The starting design is a 120-residue nanobody that sits against a largely helical patch of a ChlI/MoxR AAA lid domain-containing protein. All structures and binding outcomes here come from computation, with nothing measured in the lab.

Target sequence: MQRVYEGINESVCTKIEIDDINRARDVVNDIHMEEKILDYIITIIQATRNPDEHKLDMSHLISFGASPRASIWLGKAAKAHAFLNSRGYVTPQDVKYLAPDVLRHRIILSYEAEAEGITTDDVIDNVLERIEVP

Starting binder: EVQLVESGGGLVQPGRSLTLSCAASGFTFTKYAMGWYRQAPGKQRELVAAINNEGTKYIDSVRGRFTISRDNAKNSIYLQMNSLRPEDTALYYCARLFGSSVRGMTVSYWGQGTQVTVSS

Predicted complex (target, then binder):
Amino acid sequence: MQRVYEGINESVCTKIEIDDINRARDVVNDIHMEEKILDYIITIIQATRNPDEHKLDMSHLISFGASPRASIWLGKAAKAHAFLNSRGYVTPQDVKYLAPDVLRHRIILSYEAEAEGITTDDVIDNVLERIEVP
Amino acid sequence: EVQLVESGGGLVQPGRSLTLSCAASGFTFTKYAMGWYRQAPGKQRELVAAINNEGTKYIDSVRGRFTISRDNAKNSIYLQMNSLRPEDTALYYCARLFGSSVRGMTVSYWGQGTQVTVSS
């Protein structure tokens, strides 16, 4: 079984073994996430579903918020981002960085939002701006 | 935190000019459309002018008299008001729109307002 190298900027032709992928997956799964970060993720998802409960005046812009299952995907993405930045723990910035990529296709805007030229990224950015960062 | 701070209001005679300024902080300025709104006593708050990176929008009653402008280096917008009339008397608000479109009706943040009074 060959060892392979990654992360080199030159023209690298690297052969990645299945064991290397499994090892990286195991490391990412072990990345620490404090309860306060998990609560932050859940709060972000809930704010897309019930903005009024979070004092966000945007309910008329959203037909369907992100499903609760999106919190699982955002958590996994944040752990992967922490791993790629050589950290063993998730920060709020990992969550904020990945939230648009995870949520953009999981929120359905209203016709009113379309008429105003508002995008899902606009909605996500306004949610992230108003929700308290732990 | 997002802050919008207006200045430049005052008492002026009809036919004179006034320039309003709004200094913005706490967000990526170039990401959002910005606007000036006004509210006369007993009236609803109304858009006056809006600006984004691509263009401007004005209500009909101010077109040709008012000019909105934007200085991204100073995170500021301005409203040059020429040929002022008594009906321009209002509390003028700086606003950050919800997204980047000047078509937006949803405002995400308001300033405190600056009073403009046009009277003899």

Residues are numbered sequentially along each chain, not by an antibody scheme. The binder's CDR3 makes most of the interface: F98 lies against target residues including M58, L61 and I118, the stretch from S101 to T106 meets target A115 to G117, and R96 and Y109 reach target E129. From CDR1, K31 pairs with target D125.

Trial 1. Does K31→G hurt or help the binder's predicted binding?

Result: It hurts, badly. Glycine removes the salt bridge to target D125, and the binder no longer has a reliable modelled position. This charge pair may be an important anchor outside CDR3.

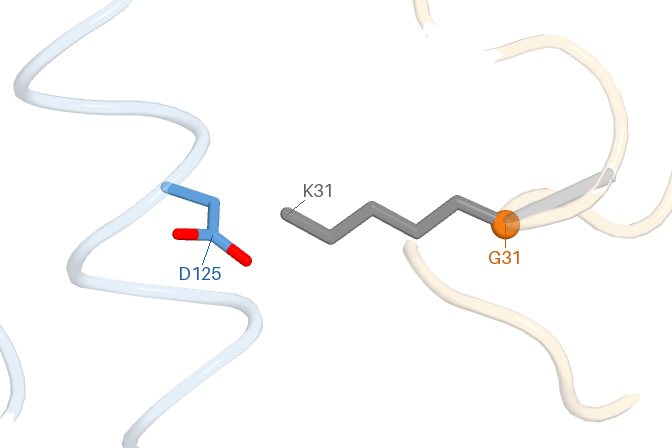
K31→G beside target D125, laid onto the earlier pose, with the old side chain gray, the new residue orange and the target blue. These views use one predicted model apiece and draw its polar contacts as dashes; the text follows the consensus of the predictions, so the two can differ.

Trial 2. Does K31→Y push the expected affinity up or down?

Result: Far down. Tyrosine is large but uncharged, so it cannot replace the salt bridge with target D125, and again no dependable pose emerges. Taken with glycine, this suggests that the position needs positive charge more than bulk.

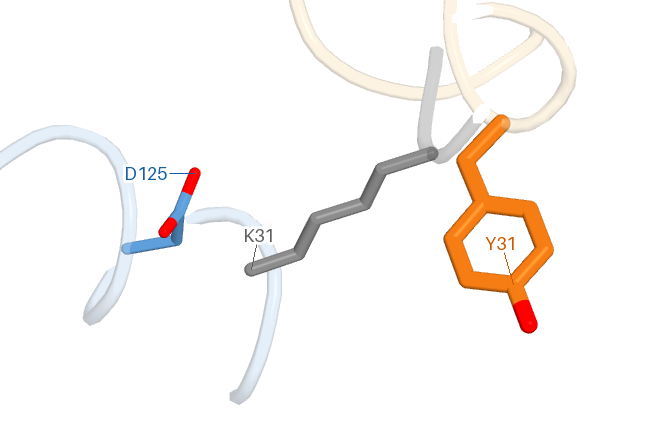
K31→Y with target D125.

Trial 3. Is T106→F predicted to be affinity-enhancing, affinity-reducing or neutral?

Result: Affinity-reducing. This CDR3 threonine hydrogen-bonds to target H60 and E116. Phenylalanine instead rests against target L61, E112, E116 and I118, while binder S101 loses touch with target G117. The added packing apparently does not repay the lost hydrogen bonds.

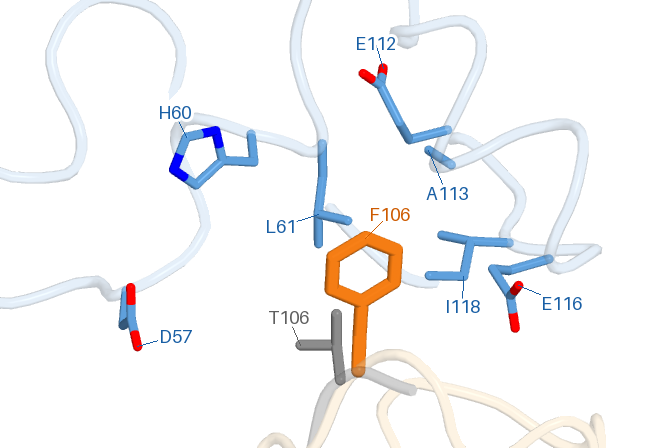
T106→F among target residues including H60, L61, E112, E116 and I118.

Trial 4. Is R96→N a gain or a loss for modelled binding?

Result: Seemingly a large loss. At the base of CDR3, arginine hydrogen-bonds to target N126 and forms a salt bridge with E129. With asparagine the binder cannot be placed with confidence, probably because the short, neutral amide lacks both the reach and the charge.

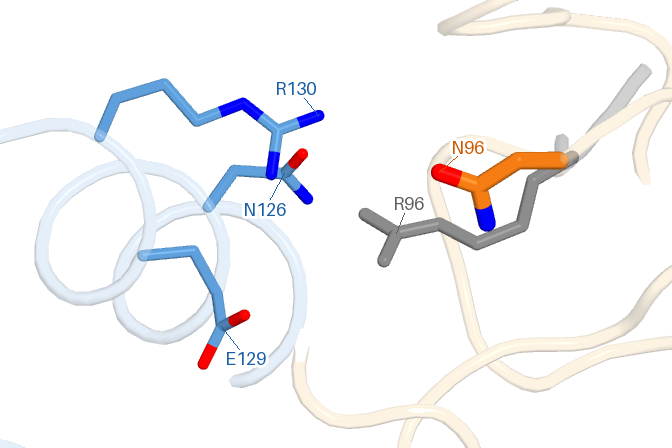
R96→N with target N126, E129 and R130.

Trial 5. Would you expect F98→I to hurt or help binding?

Result: It helps, in the prediction. Isoleucine keeps the packing against target M58, L61, I118 and N126 and the backbone hydrogen bond to N126, while giving up the ring's contacts with D122 and V123. Binder framework residue V2 also comes to rest on target E129. A smaller, branched hydrophobic group may let the binder seat more comfortably. This variant becomes the running best.

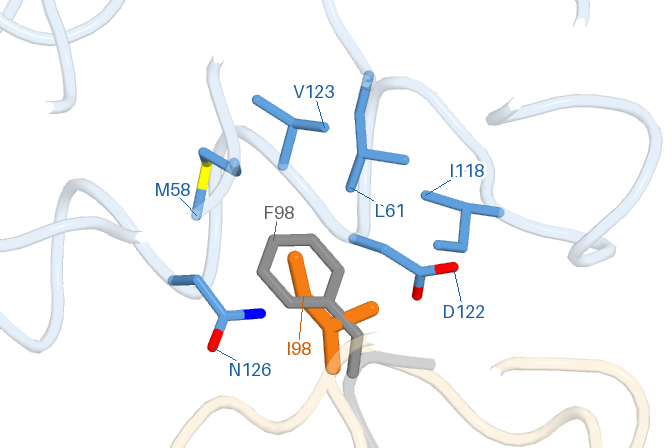
F98→I with target M58, L61, I118, D122, V123 and N126.

Trial 6. Which way does S101→D move the predicted affinity?

Result: Sharply down. In the running best, this CDR3 serine hydrogen-bonds to the backbone of target E116 and lies against G117. Aspartate forms a salt bridge with target R130 instead, in a different pose. A negative charge is plausibly unwelcome beside E116, and a new salt bridge need not mean a better interface.

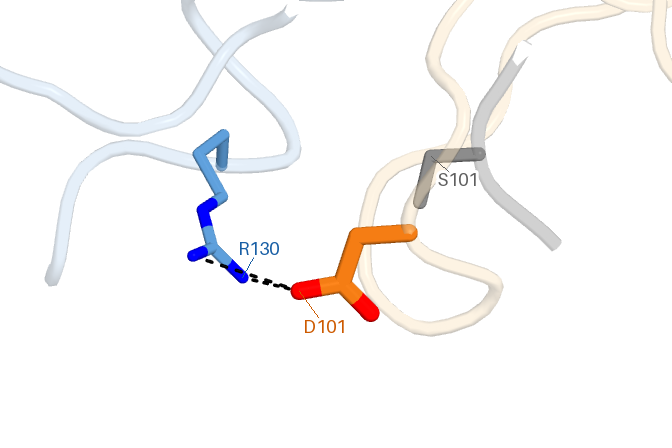
S101→D with target R130, the old binder laid onto the new pose.

Trial 7. How would you classify the computed effect of M105→L: affinity-enhancing, affinity-reducing or neutral?

Result: Strongly affinity-reducing. The backbone hydrogen bond from this CDR3 position switches from target E116 to E129, and binder R103 loses its bond to the backbone of target A115. Although both side chains are hydrophobic, branched leucine may disturb a loop arrangement that flexible methionine allows.

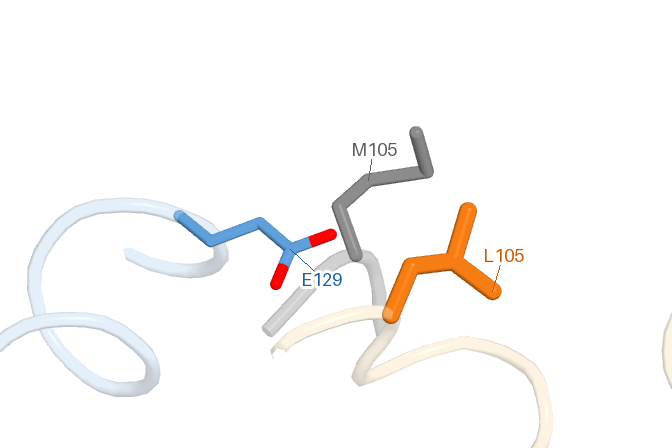
M105→L with target E129, the old binder laid onto the new pose.

Trial 8. In your view, is R96→G a gain or a loss for predicted binding?

Result: Seemingly a heavy loss. Glycine has no side chain to engage target N126 or E129, and the binder's placement becomes uncertain. As with asparagine, the likely cause is the missing long, positively charged group.

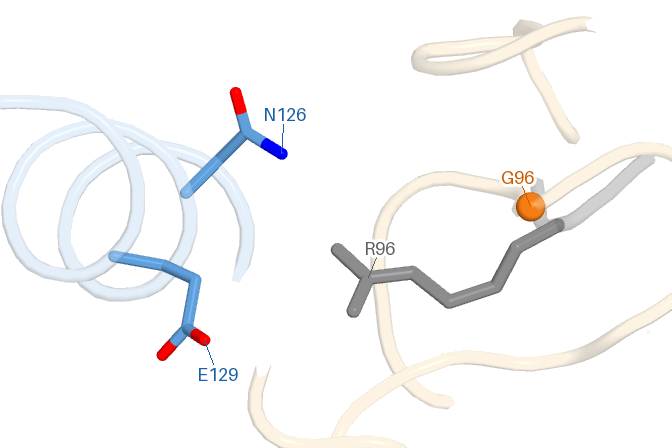
R96→G with target N126 and E129.

Trial 9. Does M105→K hurt or help modelled binding?

Result: Neither. Lysine preserves the backbone hydrogen bond to target E116 and adds packing against it, while binder V2 leaves target E129. Lysine is unbranched like methionine, so shape may matter more here than hydrophobicity. The running best keeps M105.

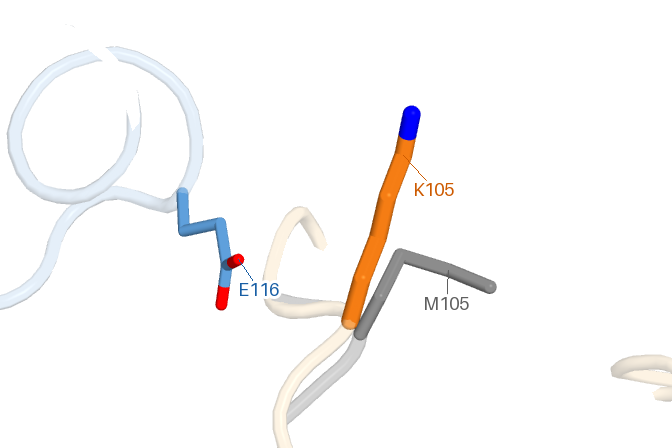
M105→K with target E116.

Trial 10. Does T106→A send the computed affinity up or down?

Result: Down. Alanine still touches target L61 but loses the hydrogen bonds to H60 and E116 and the packing on H60. Binder V2 and S101 also slip off target E129 and G117, respectively. With a larger and a smaller nonpolar replacement both doing worse, threonine's hydroxyl looks like the valuable feature.

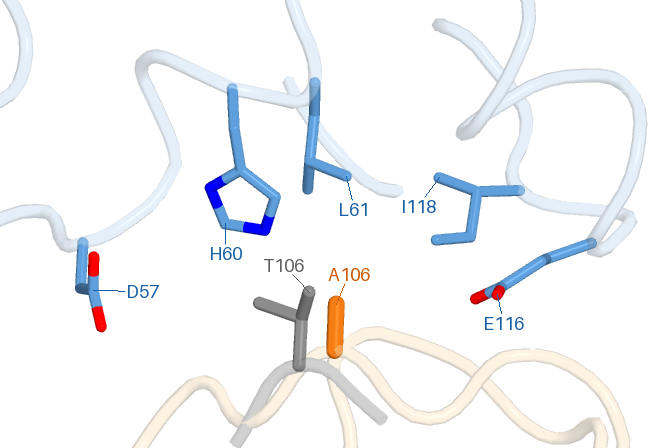
T106→A with target D57, H60, L61, E116 and I118.

Trial 11. Do you expect S108→A to be affinity-enhancing, affinity-reducing or neutral?

Result: Affinity-enhancing, as modelled. This CDR3 position bonds to target R130 through its backbone both before and after. Its neighbour Y109 gains a hydrogen bond to target E129, while binder S101 stops packing against target G117. The benefit may therefore be indirect, through a better placed tyrosine. The running best now carries F98→I + S108→A.

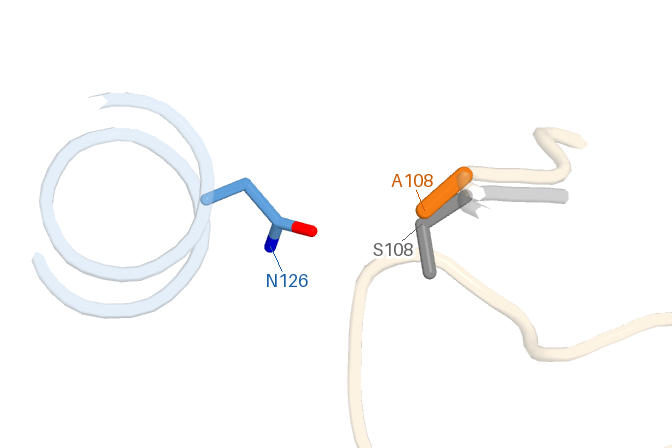
S108→A with target N126.

Trial 12. Would you call I98→K a gain or a loss for predicted binding?

Result: Seemingly a major loss. In the running best, isoleucine nestles against target I118 and N126, with a backbone hydrogen bond to N126. Lysine leaves no trustworthy pose, presumably because burying a charge in this largely nonpolar patch is costly.

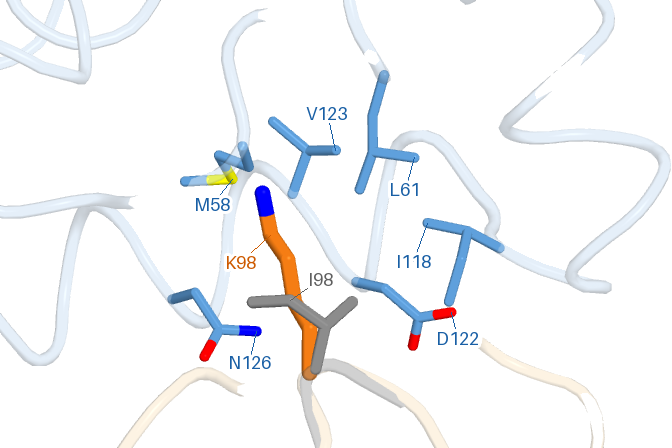
I98→K laid onto the earlier pose, with target residues including M58, L61, I118 and N126.

Trial 13. Is V102→I predicted to hurt or help binding?

Result: It helps. Neither residue makes a lasting contact with the target from this CDR3 position. Elsewhere, binder S101 regains its packing on target G117, and binder M105 loses its backbone bond to target E116. These contacts do not clearly explain the gain. The mutation joins the running best.

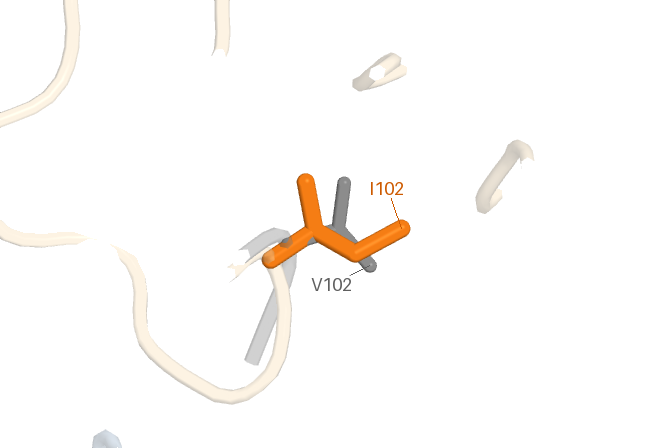
V102→I, with no target residue close enough to be drawn.

Trial 14. In your opinion, does I98→H push the modelled affinity up or down?

Result: Far down. Histidine keeps the backbone bond to target N126, packs against M58, L61 and I118, and adds a hydrogen bond to the backbone of D57. However, it no longer packs against N126, binder R103 leaves target E116, and binder T106 loses its hold on target H60. The polar ring seems to fit at the expense of the rest of the loop.

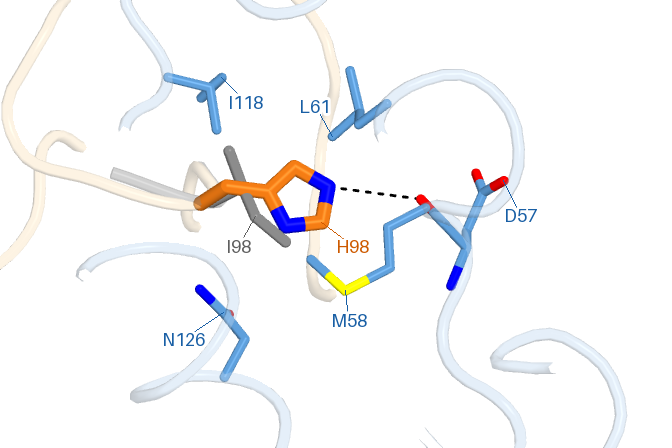
I98→H with target D57, M58, L61, I118 and N126.

Trial 15. Does the prediction class Y109→H as affinity-enhancing, affinity-reducing or neutral?

Result: Strongly affinity-reducing. At the end of CDR3, tyrosine both packs against and hydrogen-bonds to target E129 and R130. With histidine the binder adopts another pose, in which this residue only grazes target G117. The shorter ring probably cannot supply the same combination of surface and reach.

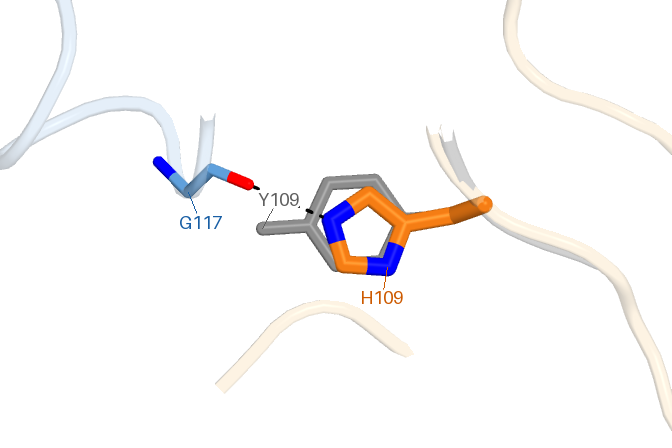
Y109→H with target G117, the old binder laid onto the new pose.

Trial 16. Is I98→E a gain or a loss for computed binding?

Result: Seemingly a severe loss. Isoleucine's contacts with target M58, I118 and N126 give way to a complex with no well-defined arrangement. Since either charge fares poorly here, the likelier problem is burying any charge against this surface.

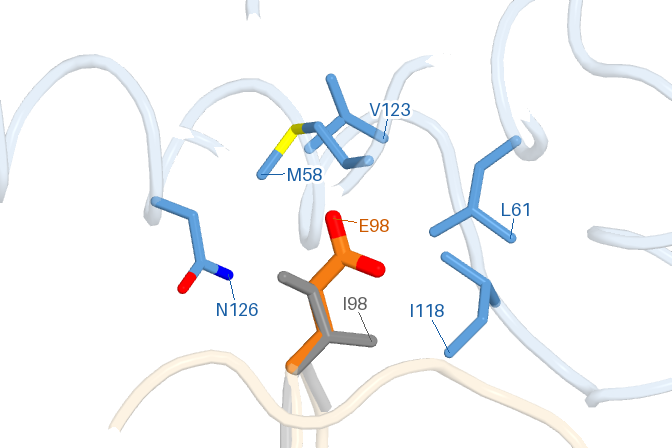
I98→E laid onto the earlier pose, with target M58, L61, I118, V123 and N126.

The best design overall carries F98→I + V102→I + S108→A. Its predicted binding is far better than that of the start, and its interface is modelled with confidence.

Final binder: EVQLVESGGGLVQPGRSLTLSCAASGFTFTKYAMGWYRQAPGKQRELVAAINNEGTKYIDSVRGRFTISRDNAKNSIYLQMNSLRPEDTALYYCARLIGSSIRGMTVAYWGQGTQVTVSS

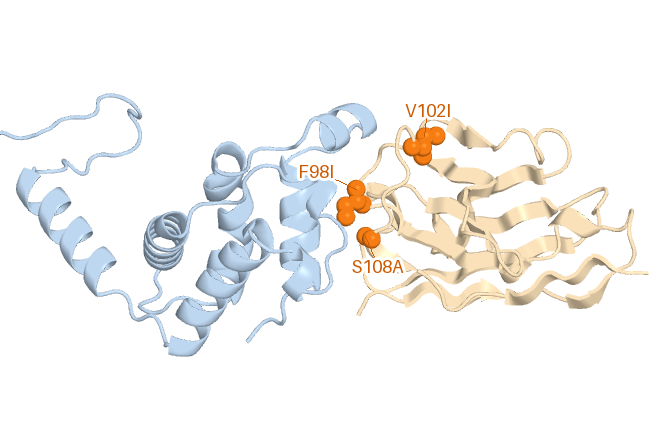
The whole final complex, with the target pale blue, the binder pale orange and the side chains that differ from the start as orange spheres.

Against this target, the predictions favor long, positively charged side chains at binder positions 31 and 96, facing target D125 and E129. At 98 they favor a compact hydrophobic group against target M58 and I118, with isoleucine ahead of phenylalanine. They also favor hydroxyl-bearing residues around it: serine at 101 for the backbone of target E116, threonine at 106 for target H60 and E116, and tyrosine at 109 for target E129 and R130. Isoleucine at 102 and alanine at 108 are preferred, perhaps for indirect reasons, and 105 accepts unbranched methionine or lysine. The changes to avoid are removing the charge at 31 or 96, placing a charged residue or histidine at 98, and introducing aspartate at 101, leucine at 105, phenylalanine or alanine at 106, or histidine at 109.